# Designing a Minibinder Against a PadR-Family Regulator

The surface we wanted to grip poses a mixed chemical problem. It puts basic side chains, exposed aromatic rings, a proline and an acidic residue close together, so a binder has to place charge precisely and still offer greasy surface to the rings. The target is a PadR family transcriptional regulator from Armatimonadota, and the binder is a minibinder of 88 residues. Nothing here was tested at the bench: the structures are computed, and so is every verdict on binding.

Target sequence: MIRYLRACCIVRERDNEMAFRSDLDAVLLGALADGPLHGYAIVKSLQKNSNGLLRLGEGQLYPALHKLEQVGFVTATWDQQEGKPSRRIYRLTQAGRDELERQRTTWLKFVKSINSVLKTQ

Starting binder: MSEAARRLLRKLERILRGRFPGKEPDPDEVLLRIADEIARDPESRRAWRSLSREERREIARRLLRSQGLPEEFVEEFEEYLDELEEED

A model of the two together, with the target as the first chain:
């Protein structure tokens, strides 16, 4: 998995932050799978579901969300409730749901291969 | 507030100045930007860790007000930063 992603992008090999952005795209799609979330909720969900391993800041989260919006996988709307400030709510588009499923399938196939190797050791 | 708290507040206010133009910025983005600075800068991180909970709440309250955001987000702000501190 990691070597496959690195082989697909020379810039990613020169810049570890770029490689994290690629993995981050799939992770963000997964965070939105169960429904729309505002930015803080995305960060909390990833942190909880990864047992603290995925800790995103503003500088990582919002560029990735904007990229996903640009490619059409995510949309954002302003959620306005009376007496509360507007919050930006992110959700998957149908294209985003389709991409998430491709990412899940590819990941499961890769993990099965790695598990076979690691379990023989 | 202590002098360390006042110094940190001024720094964070400066970082937010002009960053979120418009009348109502997204409070989630503001919160995460502040958390980024505290986590990124060793001096800010040490100052934050040295503050009492009440001092942290007062800083959060003033930062939210500077952005035109209501006090209701102070509790959510504090919860997020406490979780980050515990996990570091």
């Amino acid at each position: 998995m990691i070597r496959y992603l690195r082989a697909c992008c020379i810039v990613r090999e020169r810049d570890n932050e770029m490689a994290f952005r690629s993995d981050l795209d799939a992770v963000l799609l997964g965070a939105l799978a169960d429904g729309p979330l505002h930015g803080y909720a995305i960060v909390k969900s990833l942190q909880k579901n990864s047992n603290g391993l995925l800790r995103l800041g503003e500088g990582q989260l919002y560029p990735a969300l904007h990229k996903l919006e640009q490619v059409g996988f995510v949309t954002a709307t302003w959620d306005q409730q009376e007496g509360k400030p507007s919050r930006r709510i992110y959700r998957l588009t149908q294209a985003g749901r389709d991409e998430l499923e491709r990412q899940r399938t590819t990941w499961l196939k890769f993990v099965k291969s790695i598990n076979s190797v690691l379990k023989t050791q | 507030m202590s002098e360390a708290a006042r110094r940190l507040l001024r720094k964070l206010e400066r970082i937010l100045r002009g960053r979120f133009p418009g009348k109502e910025p997204d409070p989630d983005e503001v919160l995460l930007r502040i958390a980024d600075e505290i986590a990124r800068d060793p001096e800010s991180r040490r100052a934050w860790r040295s503050l009492s909970r009440e001092e942290r709440r007062e800083i959060a309250r003033r930062l939210l007000r500077s952005q035109g955001l209501p006090e209701e987000f102070v509790e959510e702000f504090e919860e997020y930063l406490d979780e980050l501190e515990e996990e570091d």

On the target, the basic residues are Lys44, Lys84, Arg87 and Arg88, the acid is Glu58, and the rings include Tyr40, Tyr62 and Trp78, with Pro85 nearby. In the starting model, binder Asp28 and Glu76 paired with target Arg87, binder Arg19 paired with target Glu58, and binder Leu31, Leu32 and Tyr80 covered the area around target Tyr40 and Val43. That design was our first incumbent. Each step changed the incumbent and was judged against it.

## Step 1: aspartate 36 to lysine, glutamate 83 to tryptophan

We changed two binder helix positions, aspartate 36 to lysine and glutamate 83 to tryptophan. The pair came out behind in the prediction, by a plain margin, and the incumbent stayed.

Asp36 had lain against target Gly57 and Glu58, its side chain hydrogen-bonded to the backbone of Glu58 and Gly59. Lys36 kept none of that and only grazed target Tyr4. Glu83 had formed a salt bridge with target Lys44; Trp83 instead covered target Val43 and Gln47 and hydrogen-bonded to Gln47. The new aromatic contact probably did not repay the lost polar ones, though the mutations were not separated.

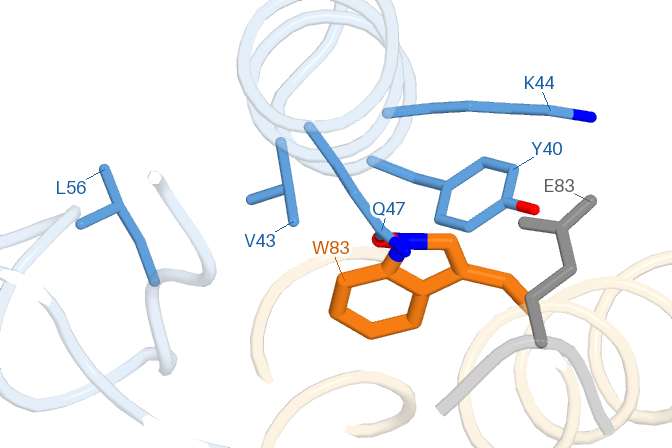
Close-up of glutamate 83 to tryptophan, with the old side chain gray, the new one orange, and target Tyr40, Val43, Lys44, Gln47 and Leu56 blue. Each close-up shows one of several predicted models, with close polar atoms joined by dashes; the text goes by what most predictions agree on, which may be fewer bonds.

## Step 2: phenylalanine 73 to methionine, glutamate 87 to methionine

Next came phenylalanine 73 to methionine, on a helix, and glutamate 87 to methionine, in a loop near the binder's end. Together they were predicted to be tolerated, with no real change, so the incumbent was kept.

Phe73 had rested on target Pro85 and Arg87; Met73 held on to the proline alone. Glu87 had hydrogen-bonded to target Gln47 and bridged to Arg55. Met87 gave up both, but lay against Arg55 and hydrogen-bonded to it through the binder's own backbone. Methionine is also nonpolar, which may be why the proline contact survived.

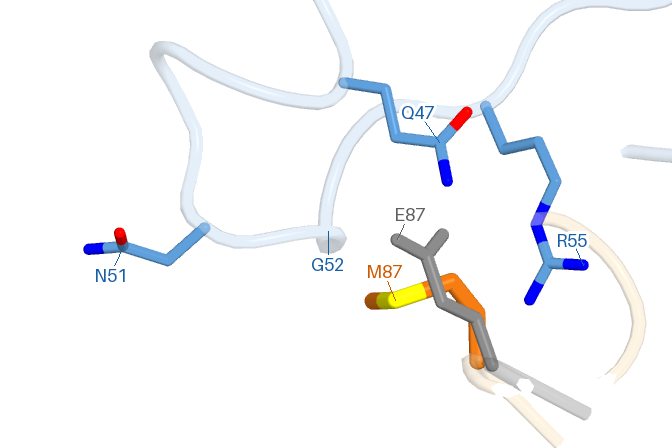
Close-up of glutamate 87 to methionine, with target Gln47, Asn51, Gly52 and Arg55 drawn.

## Step 3: aspartate 28 to leucine, aspartate 36 to tyrosine

This step took two acids off the same binder helix: aspartate 28 to leucine and aspartate 36 to tyrosine. The pair was predicted to be severely damaging, and the incumbent stood.

Asp28 had been busy, with a salt bridge to target Arg87, hydrogen bonds to His38 and the backbone of Tyr40, and contact with Gly39. Asp36 held the backbone of target Glu58 and Gly59. For the double mutant the model gave no binding arrangement it could trust, so there are no new contacts to read. Leucine cannot pair with an arginine's charge, a likely part of the trouble, but the two losses cannot be told apart.

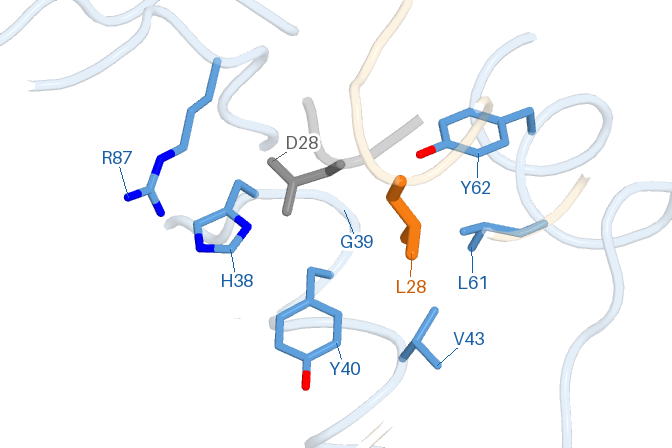
Close-up of aspartate 28 to leucine, with target His38, Gly39, Tyr40, Val43, Leu61, Tyr62 and Arg87 drawn.

## Step 4: glutamate 29 to alanine, alanine 35 to glycine

Again on that helix, we made glutamate 29 to alanine and alanine 35 to glycine. The pair came out plainly ahead in the prediction and became the new incumbent.

Glu29 had sat near target Glu58, negative beside negative, while its backbone hydrogen-bonded to target Tyr62. Ala29 kept that backbone bond and the contact with Tyr62 but no longer carried the charge. Position 35 touched nothing on the target before or after. Relief from the repulsion is a reasonable inference for the gain, though glycine's share is unknown.

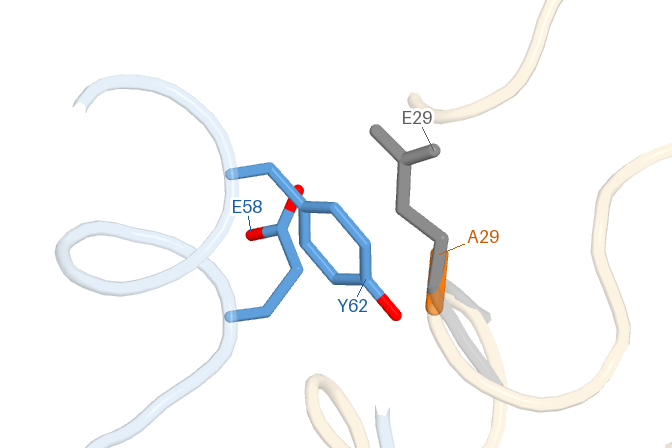
Close-up of glutamate 29 to alanine, with target Glu58 and Tyr62 drawn.

## Step 5: glutamate 72 to leucine, phenylalanine 77 to tyrosine

On the binder's last helix, we tried glutamate 72 to leucine and phenylalanine 77 to tyrosine. They were predicted to be strongly advantageous, and the incumbent changed again.

Glu72 had merely brushed target Gly83, and Leu72 had no steady contact. Phe77 had none either, whereas Tyr77 settled against target Tyr40. Elsewhere, binder Asp26 gained a side-chain hydrogen bond to the backbone of target Arg88, Asp28 gained one to the backbone of Gly39, and Arg33 bridged to Glu58. Leu32 lost its contact with Tyr40. The new ring-to-ring contact may have helped, but leucine 72 was never tested alone.

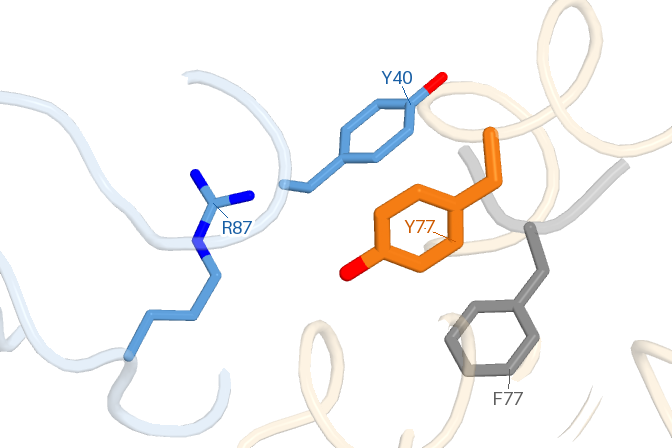
Close-up of phenylalanine 77 to tyrosine, with target Tyr40 and Arg87 drawn.

## Step 6: aspartate 26 to proline, glutamate 76 to glutamine

Here the mutations were aspartate 26 to proline, in a loop, and glutamate 76 to glutamine, on the last helix. The double mutant fell far behind in the prediction, and the incumbent remained.

Asp26 had contacted target Trp78 and Arg87 and hydrogen-bonded to the backbone of Arg88. Glu76 had a salt bridge with Arg87. With both changed, the model could not settle on a reliable complex. Each mutation removed a negative charge facing arginines, which probably hurt, in proportions we cannot assign.

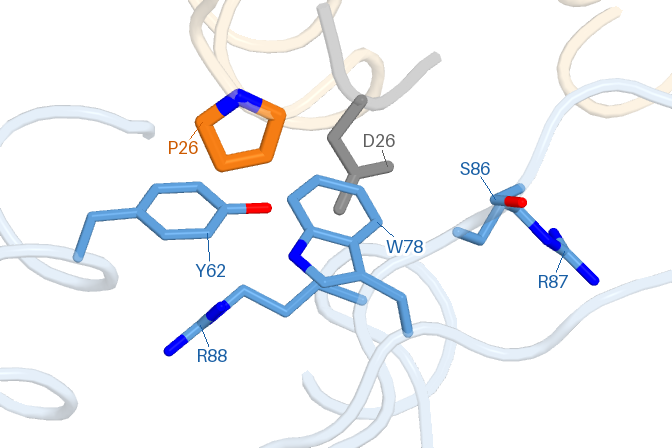
Close-up of aspartate 26 to proline, with target Tyr62, Trp78, Ser86, Arg87 and Arg88 drawn.

## Step 7: glycine 18 to arginine, arginine 40 to glutamate

Two helix positions away from the contacts came next, glycine 18 to arginine and arginine 40 to glutamate. The pair was predicted to be advantageous, plainly though not hugely, and it was carried forward as the incumbent.

Neither residue had a steady contact with the target, before or after, and no other contact changed. The interface therefore does not explain the gain, and we left it unexplained.

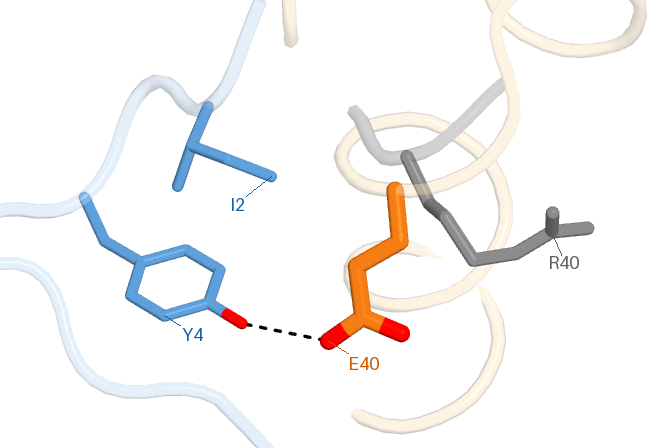
Close-up of arginine 40 to glutamate, with target Ile2 and Tyr4 drawn.

## Step 8: phenylalanine 73 to serine, glutamate 85 to alanine

We returned to position 73 with phenylalanine 73 to serine, alongside glutamate 85 to alanine in a loop. The prediction rated the pair level with the incumbent, which we kept.

Phe73 had covered target Pro85 and Arg87; Ser73 just skimmed the proline. Position 85 had no steady contact either way. Binder Leu32 took up contact with target Tyr40 as Leu31 let it go. In this pairing, at least, the small polar serine seemed affordable.

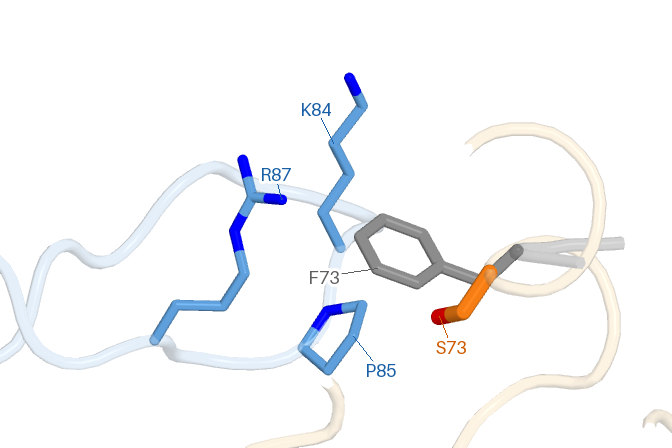
Close-up of phenylalanine 73 to serine, with target Lys84, Pro85 and Arg87 drawn.

## Step 9: isoleucine 59 to valine, phenylalanine 73 to serine

The same serine came back with a different partner: isoleucine 59 to valine and phenylalanine 73 to serine. This time the pair came out plainly behind in the prediction, and the incumbent held.

Ser73 lost both target Pro85 and Arg87. Ile59 had never touched the target, nor did Val59. Binder Phe20 gained contact with target Glu58, and Asp28 with Gly39. Serine 73 was common to this step and the last, so the contacts alone do not show why the two differed; valine may have contributed away from the interface.

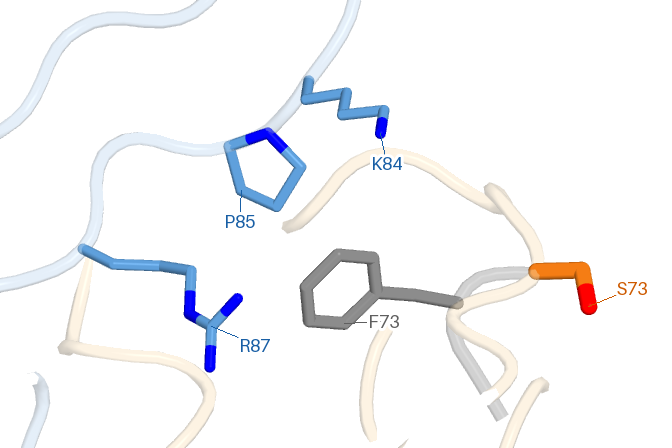
Close-up of phenylalanine 73 to serine, made alongside isoleucine 59 to valine, with target Lys84, Pro85 and Arg87 drawn.

## Step 10: glutamate 79 to aspartate, glutamate 85 to alanine

We then shortened one acid and removed another, with glutamate 79 to aspartate and glutamate 85 to alanine. Both together were predicted to be tolerated, with no meaningful shift, and the incumbent stayed.

Glu79 had only skirted target Lys44, and the shorter Asp79 missed it. Position 85 again touched nothing. Binder Pro27 lost target Pro85, and Leu32 replaced Leu31 against Tyr40. Little contact was at stake at the mutated positions, which fits the flat result.

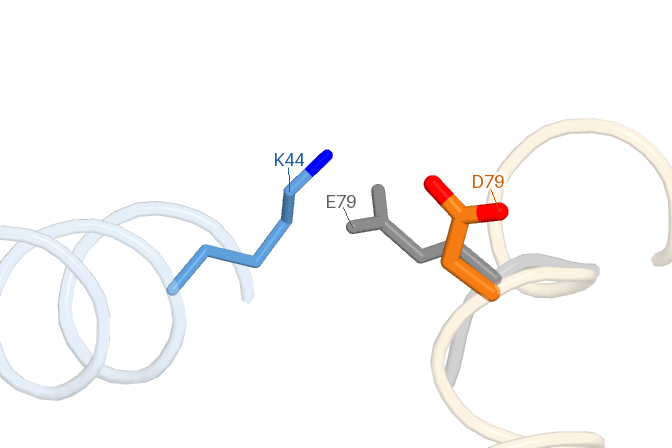
Close-up of glutamate 79 to aspartate, with target Lys44 drawn.

## Step 11: aspartate 36 to serine, glutamate 76 to aspartate

Two acids were altered here: aspartate 36 to serine and glutamate 76 to aspartate. The prediction put the pair far behind, so the incumbent was unchanged.

Ser36 kept a side-chain hydrogen bond to the backbone of target Glu58 but lost the one to Gly59. Asp76 lost the salt bridge to target Arg87 and merely grazed Tyr40 and Lys84. Binder Asp26 also let go of Arg87, and Arg33 lost its bridge to Glu58. Aspartate has glutamate's charge but is shorter, so reach probably mattered at 76, though serine 36 shares the blame.

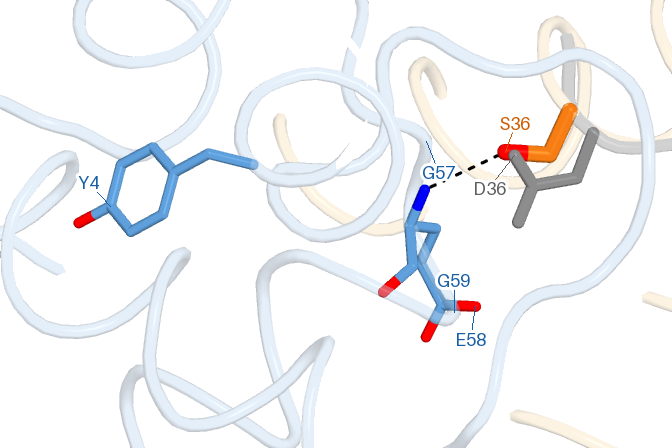
Close-up of aspartate 36 to serine, with target Tyr4, Gly57, Glu58 and Gly59 drawn.

## Step 12: arginine 19 to isoleucine, glutamate 83 to aspartate

On the first and last helices we made arginine 19 to isoleucine and glutamate 83 to aspartate. Predicted binding dropped a long way, and the incumbent remained.

Arg19 had bridged to target Glu58, and Ile19 touched nothing. In this incumbent Glu83 only brushed target Gln47, and Asp83 lost even that. The missing positive charge opposite Glu58 looks like the larger loss, but that is inference from a pair.

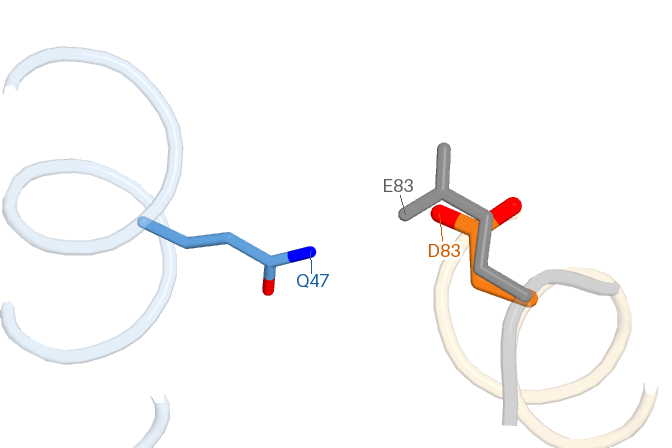
Close-up of glutamate 83 to aspartate, with target Gln47 drawn.

## Step 13: arginine 19 to methionine, leucine 32 to glutamine

Position 19 changed again, now as arginine 19 to methionine with leucine 32 to glutamine. The two were predicted to be highly damaging, and the incumbent held.

Arg19 had its salt bridge with target Glu58, and Leu32 lay against Val43 and Glu58. The model offered no trustworthy pose for the mutant. Methionine lacks the charge for Glu58, and glutamine puts a polar group near a valine; either could have cost binding.

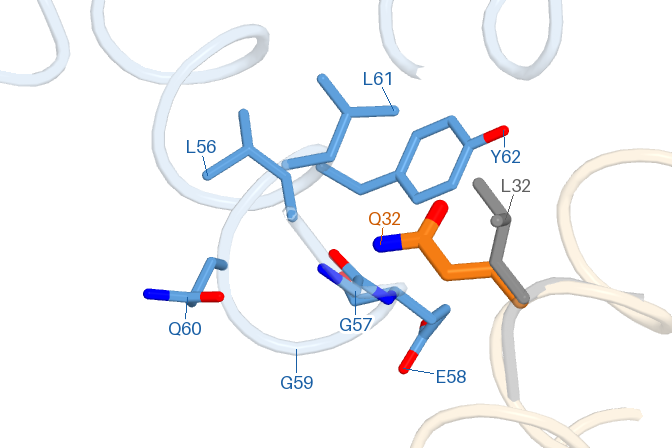
Close-up of leucine 32 to glutamine, the variant laid onto the earlier design's pose, with target Leu56, Gly57, Glu58, Gly59, Gln60, Leu61 and Tyr62 drawn.

## Step 14: leucine 32 to tryptophan, tyrosine 77 to tryptophan

Bulk was the theme of leucine 32 to tryptophan and tyrosine 77 to tryptophan. The pair finished far behind in the prediction, leaving the incumbent in place.

Leu32 had been against target Val43 and Glu58, and Tyr77 against Tyr40. Again no dependable pose emerged. Tryptophan is larger than either residue it replaced, so crowding is a fair guess, at one position or both.

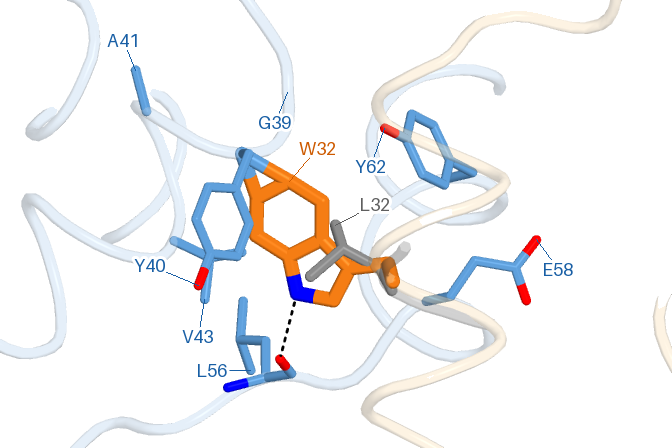
Close-up of leucine 32 to tryptophan, with target Gly39, Tyr40, Ala41, Val43, Leu56, Glu58 and Tyr62 drawn.

## Step 15: phenylalanine 20 to arginine, tyrosine 80 to phenylalanine

Next we tried phenylalanine 20 to arginine, in a loop, and tyrosine 80 to phenylalanine, on the last helix. They were predicted to be very damaging together, and the incumbent stayed.

Phe20 had only brushed target Glu58, and Arg20 found no steady contact despite its opposite charge. Phe80 still lay against target Tyr40. But the whole pose shifted: Arg19 lost its bridge to Glu58 and Asp28 lost His38, while Leu72 gained Lys84 and Pro85. The direct contacts do not tell us which mutation caused the shift.

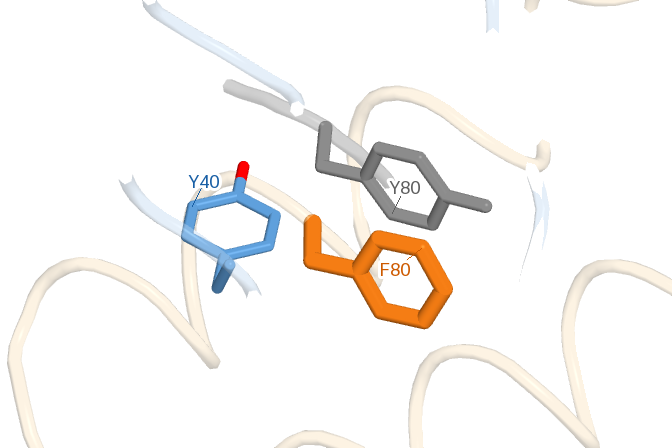
Close-up of tyrosine 80 to phenylalanine, with target Tyr40 drawn.

## Step 16: arginine 19 to glutamine, phenylalanine 20 to asparagine

Two neighbors changed together, arginine 19 to glutamine and phenylalanine 20 to asparagine. This double mutant also came out far behind in the prediction, and the incumbent was retained.

Gln19 only skimmed target Glu58 where Arg19 had bridged to it, and Asn20 lost Phe20's slight contact there. Binder Arg33 also came away from Glu58. Small gains, such as Leu69 on target Pro85, did not compensate. Glutamine is polar but uncharged, so the lost charge pairing is a plausible reason.

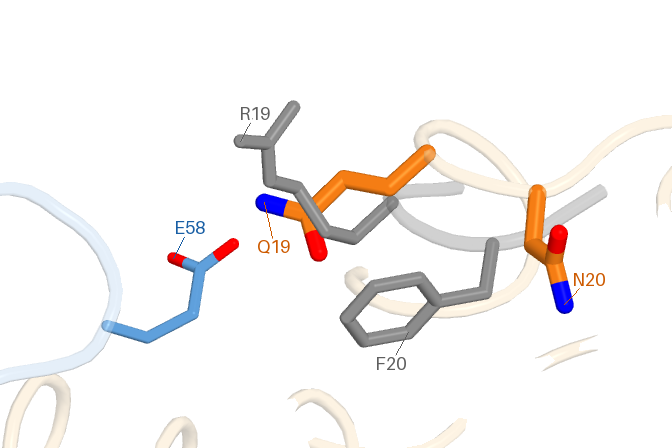
Close-up of arginine 19 to glutamine and phenylalanine 20 to asparagine, with target Glu58 drawn.

## Step 17: phenylalanine 73 to tyrosine, tyrosine 77 to phenylalanine

Here a hydroxyl was added at one position and removed at another: phenylalanine 73 to tyrosine and tyrosine 77 to phenylalanine. The pair was predicted to be severely damaging, and the incumbent was not replaced.

Tyr73 kept target Pro85 and Arg87 and added a hydrogen bond to the backbone of Pro85. Phe77 lost target Tyr40. The pose moved, and binder Asp26 lost Arg87 and the backbone of Arg88. The loss at 77 may have outweighed the gain at 73, but the two were not separated.

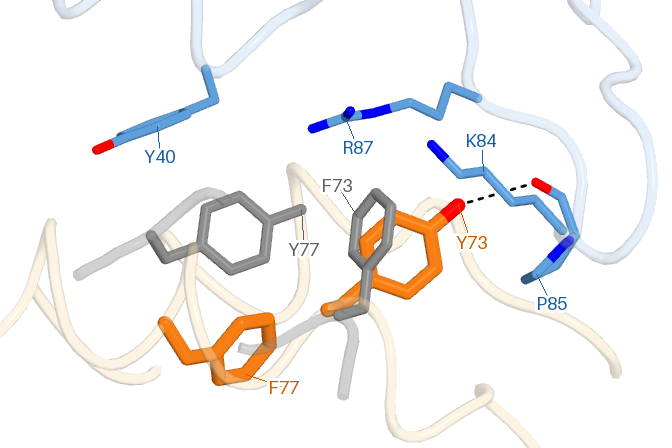
Close-up of phenylalanine 73 to tyrosine and tyrosine 77 to phenylalanine, with target Tyr40, Lys84, Pro85 and Arg87 drawn.

## The final design

The best design overall was the incumbent set at step 7. It carried the mutations from steps 4, 5 and 7, and was predicted to bind far better than the start.

Final binder: MSEAARRLLRKLERILRRRFPGKEPDPDAVLLRIGDEIAEDPESRRAWRSLSREERREIARRLLRSQGLPELFVEEYEEYLDELEEED

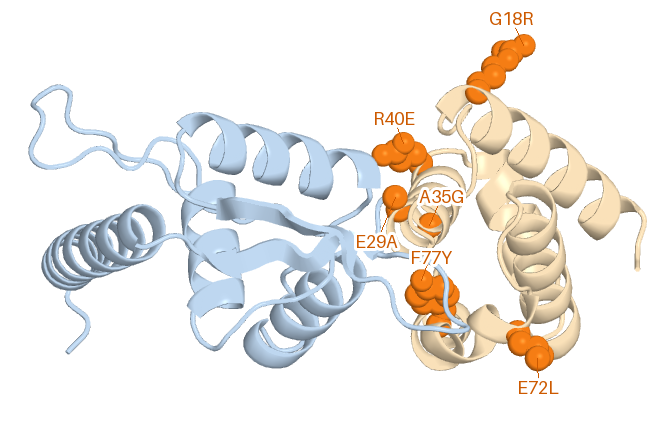
The whole final complex, target pale blue and binder pale orange, with the side chains that differ from the start as orange spheres.

## What this target wants from a binder

The predictions favored negative charge facing the target's arginines. Binder Asp26, Asp28 and Glu76 all met Arg87, and every pair that altered one of them fell far behind. At 76, neither glutamine nor the shorter aspartate served in the pairs tried.

Opposite target Glu58, they favored a positive charge. Isoleucine, methionine and glutamine at 19 each appeared in a pair that fared far worse than arginine. An extra acid there is best avoided unless it earns its place, as Asp36 seems to do by holding the backbone of Glu58 and Gly59: lysine, tyrosine and serine at 36 all belonged to losing pairs. Glu29 had no such side-chain bond, and alanine was part of a gain.

Around target Tyr40 and Val43, they favored a mid-sized greasy residue at 32, where leucine outlasted glutamine and tryptophan, and tyrosine at 77, rather than phenylalanine or tryptophan. Position 73 was more forgiving, since methionine and serine were each tolerated in one pair, though serine failed in another. Since almost every mutation was made in company, these are leanings to test one at a time, and the gain at 18 and 40 is a reminder that contacts do not explain everything.